Scientist: What is the target, and where does the antibody sit on it?

Colleague: The target is ThiS from Anaerococcus, a small sulfur carrier protein used in making thiamine; the chain shown may be one domain of it.
Target sequence: MVLINGKEVKIKNEISLYEFLKENKFDPHFVAVEVNQELVKRENFKNFLVKDGYKVEVFSFVGGG

Scientist: And the starting antibody, please, heavy and light variable domains.

Colleague: I'll mark its chains H: and L:, numbering each sequentially as shown. Residues without a prefix belong to the target.
Starting design: VH: QVQLVQSGAEVKKPGSSVKVSCKASGGSSSLDGASWVRQAPGQGLEWMGWIIPRFRMDNYAQKFQGRVIITADESSNTAYMELNSLKSEDTAVYYCAKAGLSTERGGQKYLYGIPEIWGQGTMVTVSS VL: DIVLTQTPLSLPVSLGDQASISCRSSQSLLNSLGEYDLHWYLQKPGQSPKLLIYKASNRASGVPDRFSGSGSGTDFTLKISRVEAEDLGVYFCSQDLVYHITTFGAGTKLELK

This is the structural model for those sequences.
């Protein structure tokens, strides 16, 4: 189980943070993300692996463009 | 209640630089994010940029790209605005304003952008 | 940049008058949450700006209920039901829709006749 903004979600295998965000209906281009209270820079989203037991906090920009 | 206290007034020559500080204090005195806005004498408000140190994010008005550097020191709850290559047109009062982090709505977290708390302003005069 | 056009630029009033200030945006200010990223500030002489209204219609903490904001899309209005002396000064609308890139209207000076 992985926590995303306090909500439990299942992952079968380790998955990139980029794909994890898309699966959970976030746009990876418009977010800031902390995993286990550590910032993950957006250029690293595709290389950062989300693993069972991780706590992911996603902060979205609110905007029209 | 949080207060923003800015460094004192400065008189500068054209071509020099100025660095204005903005320290958050009082209450829970975390500086989550800061915006910088200036106002030339008798003129309106002009946004310069913002910084959110927690996320290592910043943004600048296009007019100031390449001349302004906004930084923050989270350990001292202080933000800085440095404006380079000063011209007489840069004579203005420079304000910092606290831009906070998001609040949760509907199970989602959002980046905060609306400044509510403003510093007292710092007059920068550029004259030869 | 998103341009905000305020009208009028100067608004002479008597105390107790109603006052109405318009802000028009060059594009819709509707955000992804269905709110409008249009805000109002008052700057009294010699003071820093103070937030009055955020997201078109929400009064900031401590703002009297004689202040109200309304509007949608590109057209927004700030109203003061009964002008008091402490309401005099310059009113600015602002927007921060795209990545909190902020622009301001030119201001409306509320002043005694």
């Amino acid at each position: 189980m992985v926590l995303i903004n306090g909500k439990e979600v299942k992952i079968k295998n380790e998955i990139s943070l980029y794909e994890f965000l898309k699966e959970n209906k976030f746009d990876p281009h418009f977010v800031a993300v902390e995993v286990n209270q550590e910032l993950v820079k957006r250029e690293n989203f595709k290389n950062f692996l989300v693993k069972d037991g991780y706590k992911v906090e996603v902060f979205s920009f609110v905007g029209g463009g | 209640q949080v207060q923003l206290v800015q460094s004192g007034a400065e008189v500068k020559k054209p071509g020099s630089s100025v660095k204005v500080s903005c320290k958050a204090s009082g209450g829970s005195s975390s500086l989550d994010g800061a915006s910088w806005v200036r106002q030339a004498p008798g003129q309106g408000l002009e946004w310069m940029g913002w910084i959110i140190p927690r996320f290592r994010m910043d943004n600048y008005a296009q007019k100031f790209q390449g001349r302004v550097i906004i930084t923050a020191d989270e350990s001292s709850n202080t933000a800085y605005m440095e404006l380079n290559s000063l011209k007489s047109e840069d004579t203005a009062v420079y304000y910092c304003a606290k831009a906070g982090l998001s609040t949760e709505r509907g199970g989602q977290k959002y980046l905060y952008g609306i400044p509510e708390i403003w510093g007292q302003g710092t007059m920068v005069t550029v004259s030869s | 940049d998103i341009v905000l056009t305020q009208t009028p630029l100067s608004l002479p009033v008597s105390l107790g008058d109603q006052a109405s200030i318009s802000c028009r945006s060059s594009q819709s200010l509707l955000n992804s949450l269905g709110e409008y990223d249009l805000h109002w500030y008052l700057q009294k002489p010699g003071q820093s700006p103070k937030l009055l209204i955020y997201k078109a219609s929400n009064r900031a903490s401590g703002v009297p209920d004689r202040f109200s904001g309304s509007g949608s899309g590109t057209d927004f209005t700030l109203k003061i039901s009964r002008v008091e002396a402490e309401d005099l000064g310059v009113y600015f609308c602002s927007q921060d829709l795209v990545y909190h890139i902020t622009t301001f209207g030119a201001g409306t000076k509320l002043e005694l006749k």

Scientist: What does the site look like?

Colleague: Its core is a strand with Phe59, Ser60 and Phe61, which runs on into Val62 and the glycine tail. Beside it lie Ala32 and Glu34, with Leu39 and Lys41 in a nearby loop. The heavy chain covers most of this, and the light chain covers Phe30, Phe61 and the tail. Everything here, structures and outcomes alike, is a computed prediction; no binding has been measured.

Scientist: First design: H:F55I, L:S32R and L:Y99N together. Any binding benefit?

Colleague: None; the trio is a predicted liability, so the start remains the incumbent. In CDR-H2, H:Phe55 packs against Ala32, Glu34, Leu39 and Phe59. In CDR-L1, the backbone of L:Ser32 hydrogen-bonds with that of Gly63, and in CDR-L3, L:Tyr99 packs on Phe30 and Phe61. None of the three replacements has a reliably predicted placement. Losing two aromatic rings from a greasy surface probably hurts, but the mutations can't be separated.

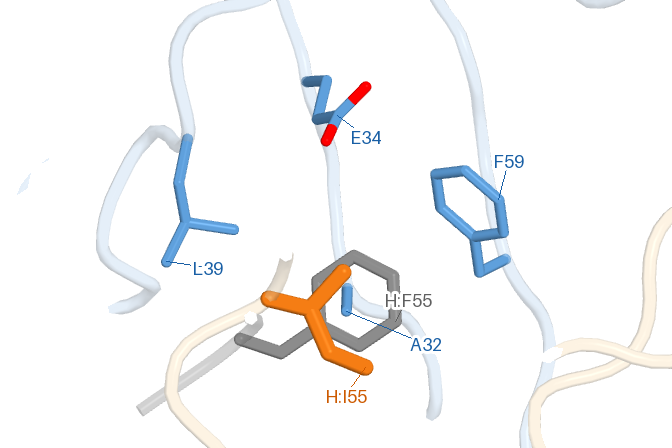
Close-up of H:F55I with target residues Ala32, Glu34, Leu39 and Phe59; the old side chain is gray, the new one orange and the target blue. Each close-up shows one of several predicted models, with close polar atoms joined by dashes; the text follows the consensus of the predictions, so the two can differ.

Scientist: Next, H:L111I in CDR-H3. Claim: it is a better binder than the incumbent. Agree?

Colleague: Agree, it is predicted to bind better, and it becomes the incumbent. Isoleucine keeps leucine's packing on Phe59, Ser60 and Phe61, and the backbone hydrogen bond with Ser60. Elsewhere, H:Met57 gains Ala32 and the L:Tyr99 side chain gains a hydrogen bond to the backbone of His29, while H:Phe55 loses Glu34. Those small shifts don't really explain the gain.

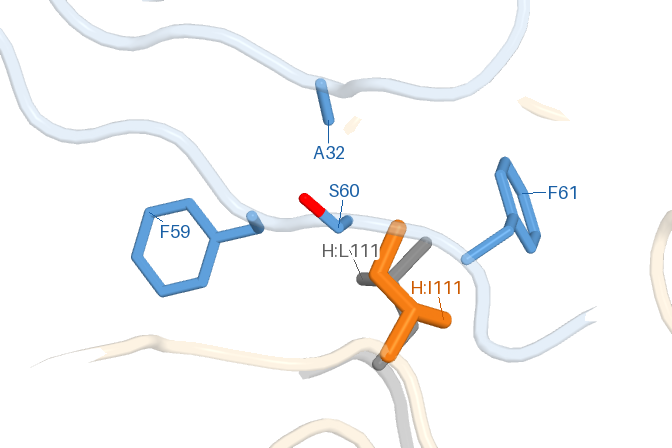
Close-up of H:L111I with target residues Ala32, Phe59, Ser60 and Phe61.

Scientist: On that background, H:K109V with H:I111V. Is binding tightened or loosened?

Colleague: Loosened, and by a large margin, in the prediction. H:Lys109, also in CDR-H3, forms a salt bridge with Glu57 and packs on Asn5 and Phe59. Valine keeps Phe59 and the backbone bond with Ser60, but not the salt bridge or Asn5. H:Val111 loses its packing on Ser60, and the whole predicted pose shifts. Leaving Glu57 without its positive partner is a likely cost, though the pair can't be untangled. H:Ile111 stays.

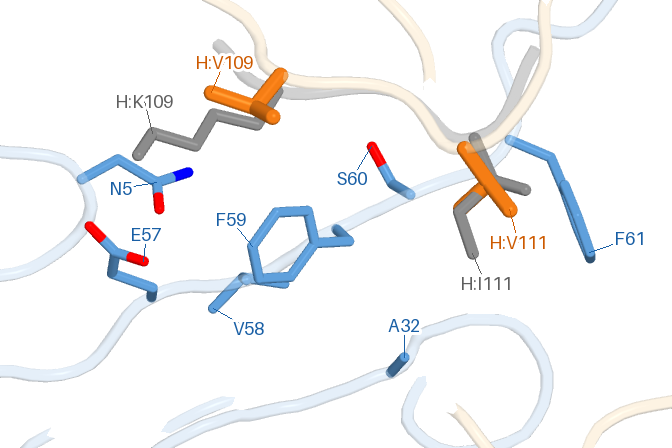
Close-up of H:I111V and H:K109V with target residues Asn5, Ala32, Glu57, Val58, Phe59, Ser60 and Phe61.

Scientist: What are L:S32L and L:Y99N, as a pair, likely to do to binding?

Colleague: Likely diminish it, so the incumbent is unchanged. L:Leu32 packs on Gly63 but gives up the backbone hydrogen bond there. L:Asn99 only grazes Phe30, Phe61 and Gly65, and loses the bond to His29. A small polar side chain is probably a poor stand-in for an aromatic ring between two phenylalanines, though L:S32L may contribute.

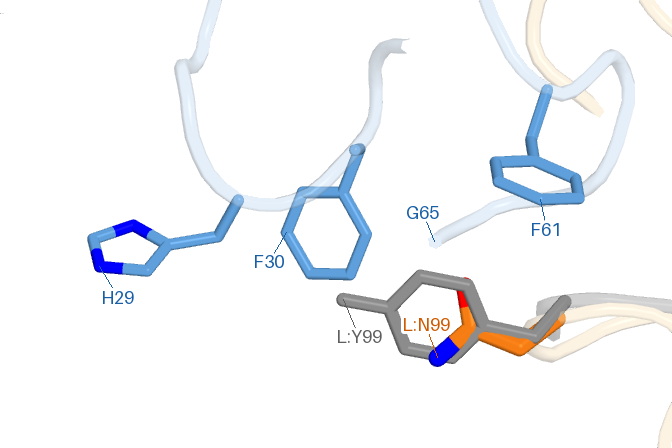
Close-up of L:Y99N with target residues His29, Phe30, Phe61 and Gly65.

Scientist: Assume L:H100L were introduced in CDR-L3. Is binding predicted to drop?

Colleague: No, it's predicted to rise, and L:Leu100 joins the incumbent. Histidine and leucine both pack on Phe61, so the contact list is unchanged. The likeliest reason is that a fully greasy side chain suits Phe61 better than a partly polar one.

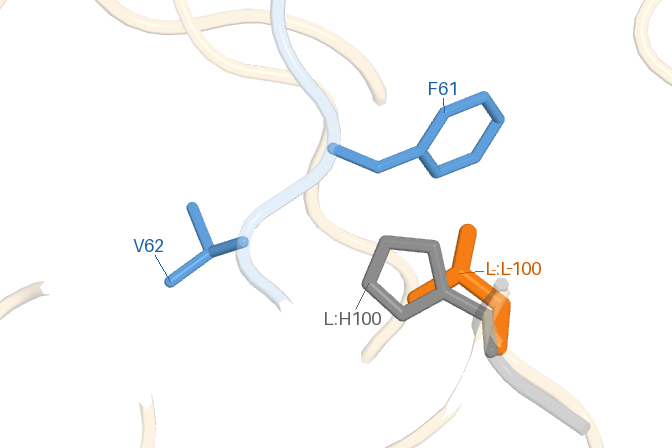
Close-up of L:H100L with target residues Phe61 and Val62.

Scientist: Back to CDR-H3 with H:K109D alone. Any benefit?

Colleague: None; it's a predicted liability, and lysine stays. Aspartate keeps the packing on Phe59 and the backbone bond with Ser60, but the salt bridge with Glu57 becomes two negative charges close together. Repulsion is the natural inference, and here no second mutation clouds it.

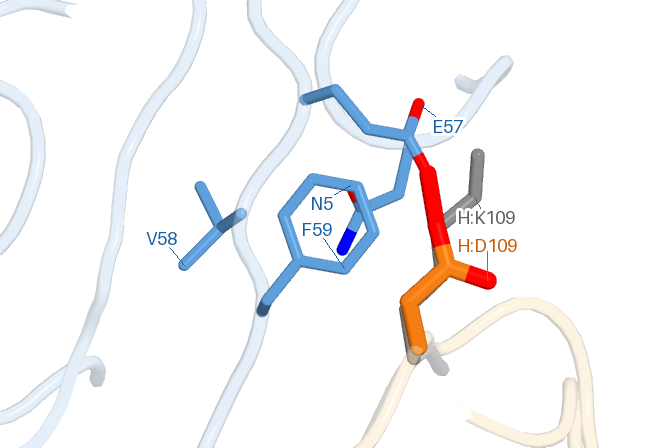
Close-up of H:K109D with target residues Asn5, Glu57, Val58 and Phe59.

Scientist: Claim: the H:R56H design beats the incumbent. Agree or disagree?

Colleague: Disagree; the two are predicted to be about equal, so arginine stays. H:Arg56, in CDR-H2, packs on Leu39 with its positive charge near that of Lys41. Histidine keeps Leu39 and drops the like-charge contact, yet that relief brings no visible gain.

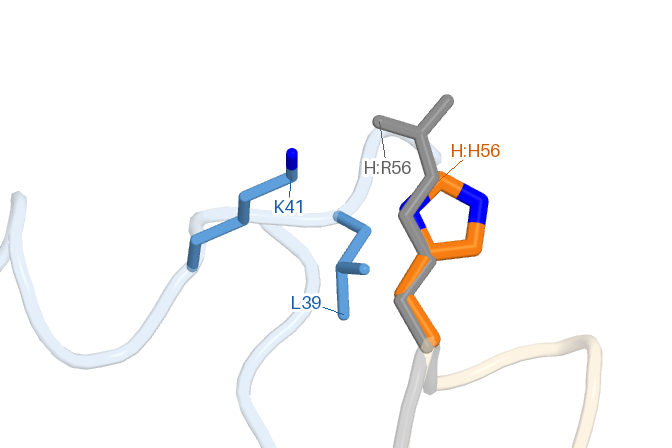
Close-up of H:R56H with target residues Leu39 and Lys41.

Scientist: And H:I111T: tightened or loosened?

Colleague: Loosened, by a wide predicted margin; isoleucine stays. It packs on Phe59, Ser60 and Phe61, whereas threonine's contacts can't be placed with confidence. Threonine is more polar, which probably suits the neighboring phenylalanines poorly.

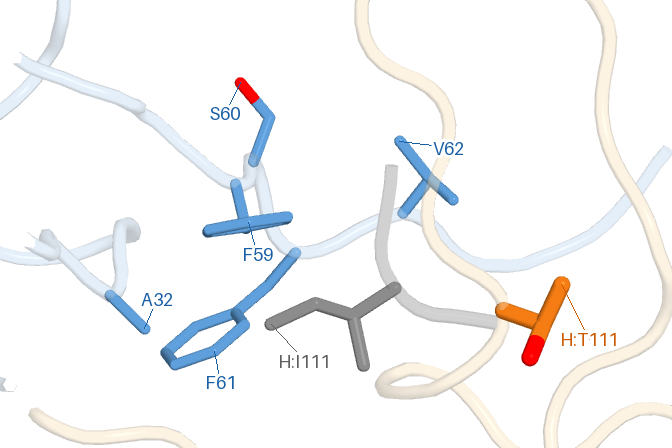
Close-up of H:I111T with target residues Ala32, Phe59, Ser60, Phe61 and Val62.

Scientist: Three at once: H:R54K, H:Y110L and L:L33D. What is the likely effect?

Colleague: A large predicted loss, so none is kept. In CDR-H2, H:Arg54 has a salt bridge with Glu34; H:Lys54 loses it and merely brushes Leu39. In CDR-H3, H:Tyr110 packs on Ser60 and Val62, while leucine turns to Phe59 and Phe61 and makes backbone bonds with Ser60 and Val62. In CDR-L1, L:Asp33 still touches Val62, as leucine does. H:Met57 gains Val31 and Arg42, but H:Ser102 loses Phe59. The missing salt bridge and an acid against greasy Val62 are both plausible culprits; their shares are unknown.

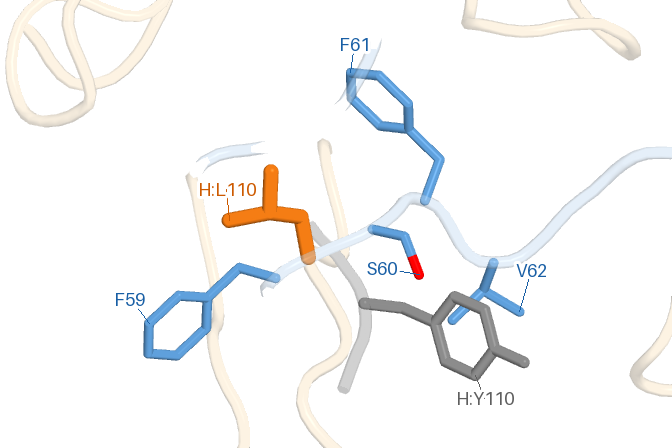
Close-up of H:Y110L with target residues Phe59, Ser60, Phe61 and Val62.

Scientist: Assume H:S102I and L:L97F go in together. Is a drop predicted?

Colleague: No, a rise is predicted, and both are carried forward. H:Ile102, in CDR-H3, packs on Phe59 as serine does, but with a larger, greasier side chain. In CDR-L3, L:Leu97 only skims Val62, Gly63 and Gly64, whereas phenylalanine packs firmly on the two glycines. L:Ser32 gains backbone and side-chain hydrogen bonds to the backbone of Val62, while H:Ile111 loses Ser60. Added greasy surface probably helps, but the credit is shared.

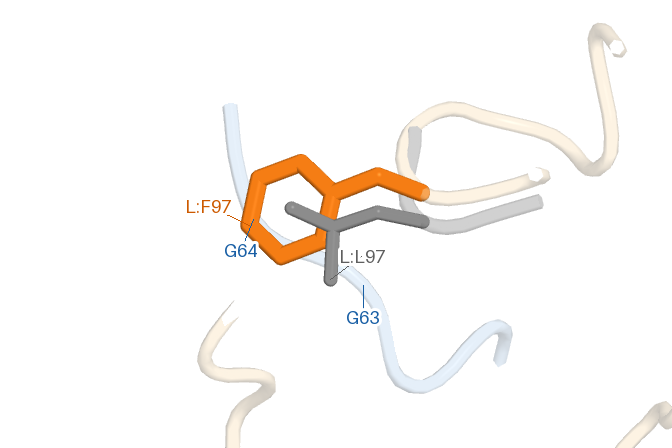
Close-up of L:L97F with target residues Gly63 and Gly64.

Scientist: Does H:D32F, in CDR-H1, bring any benefit?

Colleague: No predicted benefit, no harm; aspartate stays. Neither residue has a steady contact with the target, which fits the flat result. H:Arg56 does now press against Lys41, another positive charge.

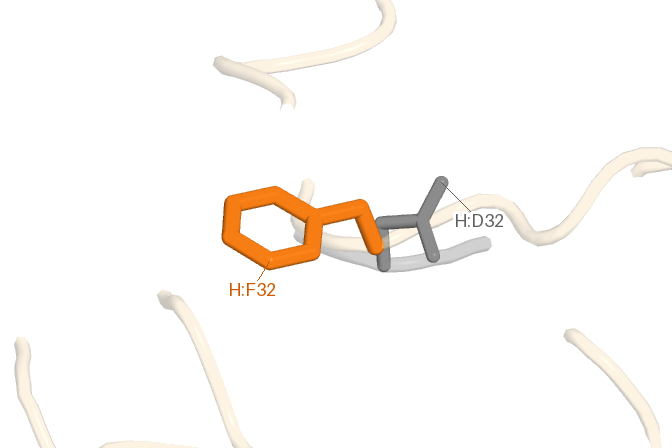
Close-up of H:D32F, with no target residue near enough to be drawn.

Scientist: Claim: H:R105I, in CDR-H3, is better than the incumbent.

Colleague: Disagree; it's predicted to be about equal, and arginine stays. Neither side chain holds a steady target contact. H:Tyr112 gains packing on Val62, without a visible payoff.

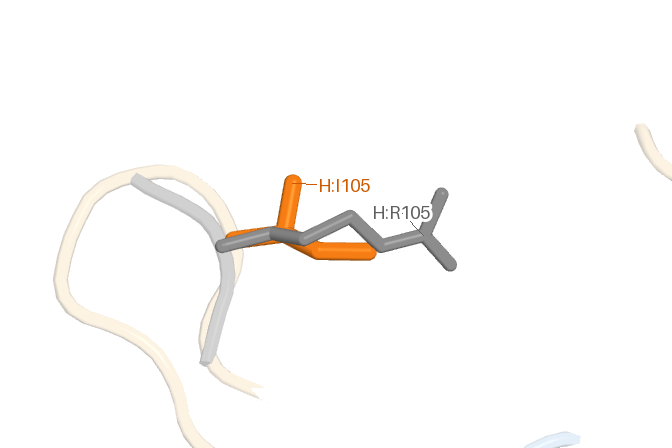
Close-up of H:R105I, with no target residue near enough to be drawn.

Scientist: Now H:Y110L with L:S32F. Tighter or looser?

Colleague: Looser, the prediction says, so neither is kept. H:Leu110 holds Val62 but loses Ser60. L:Phe32 swaps serine's bonds with Val62 for a backbone bond with Gly63. H:Ile111 and H:Tyr112 pick up contacts, while H:Gln108 loses Phe26. Serine's lost side-chain hydrogen bond may matter, but the pair leaves that open.

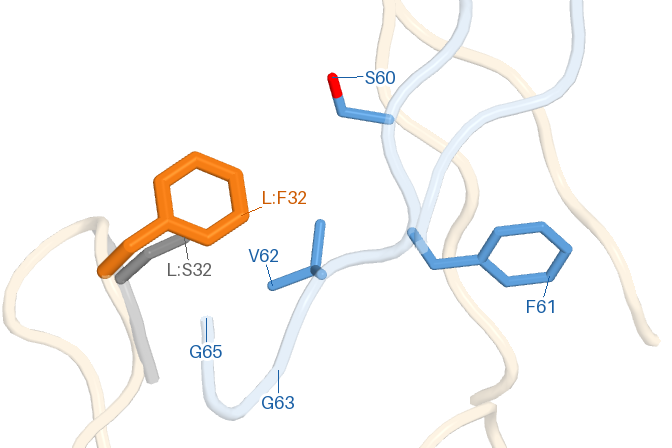
Close-up of L:S32F with target residues Ser60, Phe61, Val62, Gly63 and Gly65.

Scientist: What would H:F55M plus H:Y110T likely do?

Colleague: Weaken binding greatly, by prediction; the incumbent stands. H:Met55 keeps Ala32 and Phe59 and gains Glu34, but loses Leu39. H:Thr110 keeps Val62 and loses Ser60. H:Met57 also leaves Ala32, and L:Ser32 loses its bonds to Val62. Two aromatic rings disappear, a likely cost that can't be divided between them.

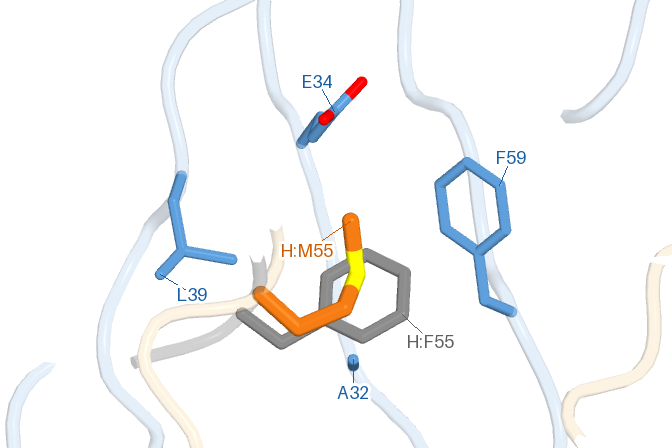
Close-up of H:F55M with target residues Ala32, Glu34, Leu39 and Phe59.

Scientist: Assume H:G100P, L:S32F and L:D37S are introduced. Does binding drop?

Colleague: No, it's predicted to rise, and all three join the incumbent. H:Gly100, in CDR-H3, has no steady contact, nor does proline. L:Phe32 loses serine's hydrogen bonds and only lightly touches Ser60, Phe61, Val62 and Gly63. L:Asp37, in CDR-L1, skims Gly63; serine doesn't. Elsewhere, H:Ile52 gains Phe61, H:Phe55 gains Glu34 and H:Ile111 regains Ser60, while H:Gln108 loses Phe26. The contacts don't show which mutation deserves credit.

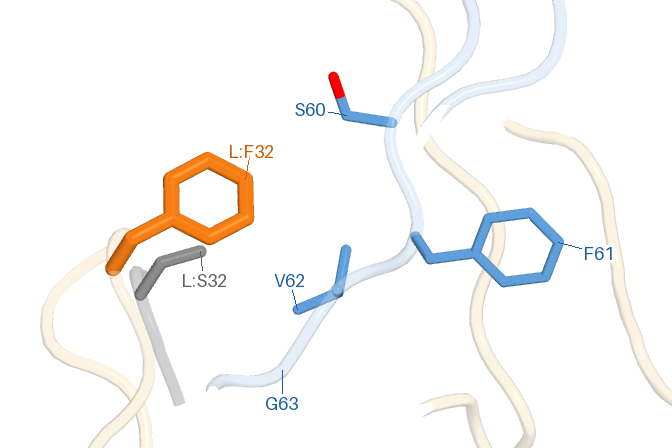
Close-up of L:S32F with target residues Ser60, Phe61, Val62 and Gly63.

Scientist: Does H:I111T offer a benefit on this new background?

Colleague: None; it's again a predicted liability, and isoleucine stays. Threonine keeps Phe61 and the backbone bonds with Ser60 and Val62, but loses packing on Phe59 and Ser60. H:Trp50 also leaves Phe61, and H:Phe55 leaves Glu34. With the backbone bonds intact, the lost greasy packing is the likelier reason.

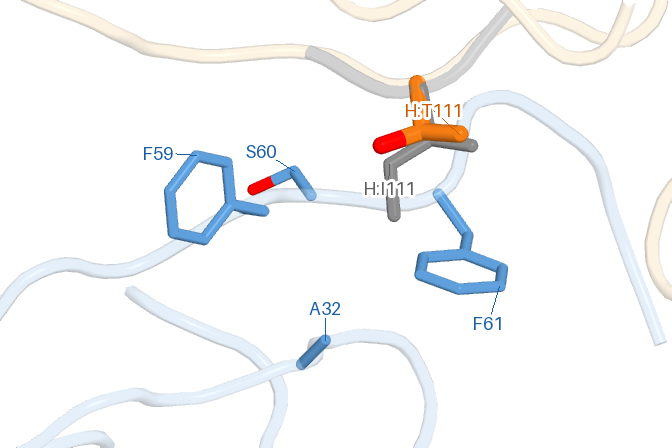
Close-up of H:I111T with target residues Ala32, Phe59, Ser60 and Phe61.

Scientist: Claim: L:Y99F is a better binder than the incumbent.

Colleague: Disagree; it's predicted to be about equal, so tyrosine stays. Phenylalanine keeps the packing on Phe30 and Phe61 but loses the hydrogen bond to Arg42. The ring seems to matter more than the hydroxyl.

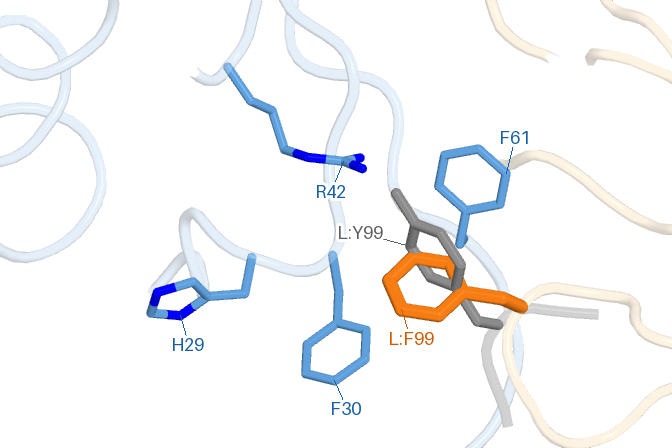
Close-up of L:Y99F with target residues His29, Phe30, Arg42 and Phe61.

Scientist: So which design stands as the overall best?

Colleague: The one carrying H:L111I, L:H100L, H:S102I, L:L97F, H:G100P, L:S32F and L:D37S. It is predicted to bind far better than the start.
Final design: VH: QVQLVQSGAEVKKPGSSVKVSCKASGGSSSLDGASWVRQAPGQGLEWMGWIIPRFRMDNYAQKFQGRVIITADESSNTAYMELNSLKSEDTAVYYCAKAPLITERGGQKYIYGIPEIWGQGTMVTVSS VL: DIVLTQTPLSLPVSLGDQASISCRSSQSLLNFLGEYSLHWYLQKPGQSPKLLIYKASNRASGVPDRFSGSGSGTDFTLKISRVEAEDLGVYFCSQDFVYLITTFGAGTKLELK

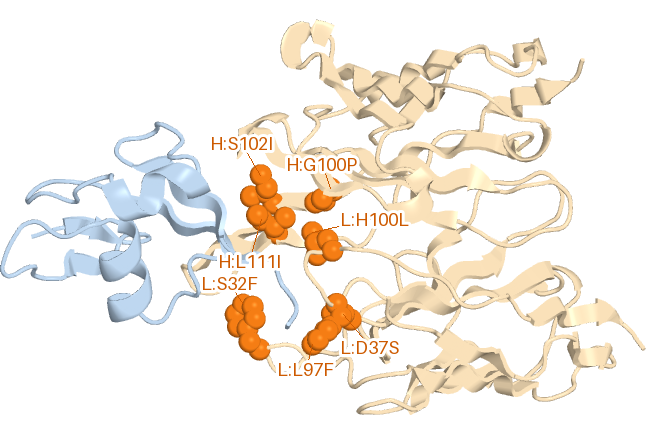
The whole final complex, with the target pale blue, the binder pale orange and the side chains that differ from the start shown as orange spheres.

Scientist: What does this target want from a binder?

Colleague: The predictions favor greasy side chains along Phe59 to Phe61, framed by matched charges. At H:111, isoleucine beats leucine, and threonine loses on two backgrounds. At H:109, lysine answers Glu57; avoid an acid there. H:Arg54 plays the same part for Glu34, though its lysine swap was tested only in company.

Scientist: And the aromatic positions?

Colleague: L:99 wants a ring on Phe30 and Phe61: phenylalanine matches tyrosine, while asparagine appears only in losing combinations. H:Phe55 and H:Tyr110 look worth keeping, since every design replacing them fares worse, but always with other mutations present. Leucine suits L:100, against Phe61. Isoleucine at H:102 and phenylalanine at L:97, over the glycines, look favorable as a pair.

Scientist: Where is there freedom, or doubt?

Colleague: H:32, H:56 and H:105 tolerate the single changes tried, so they offer little leverage. L:32 is unsettled: phenylalanine there sits in one losing and one winning combination. The shares of H:G100P and L:D37S are equally unknown. Above all, avoid stranding Glu57 or putting polar side chains where the phenylalanines want greasy ones.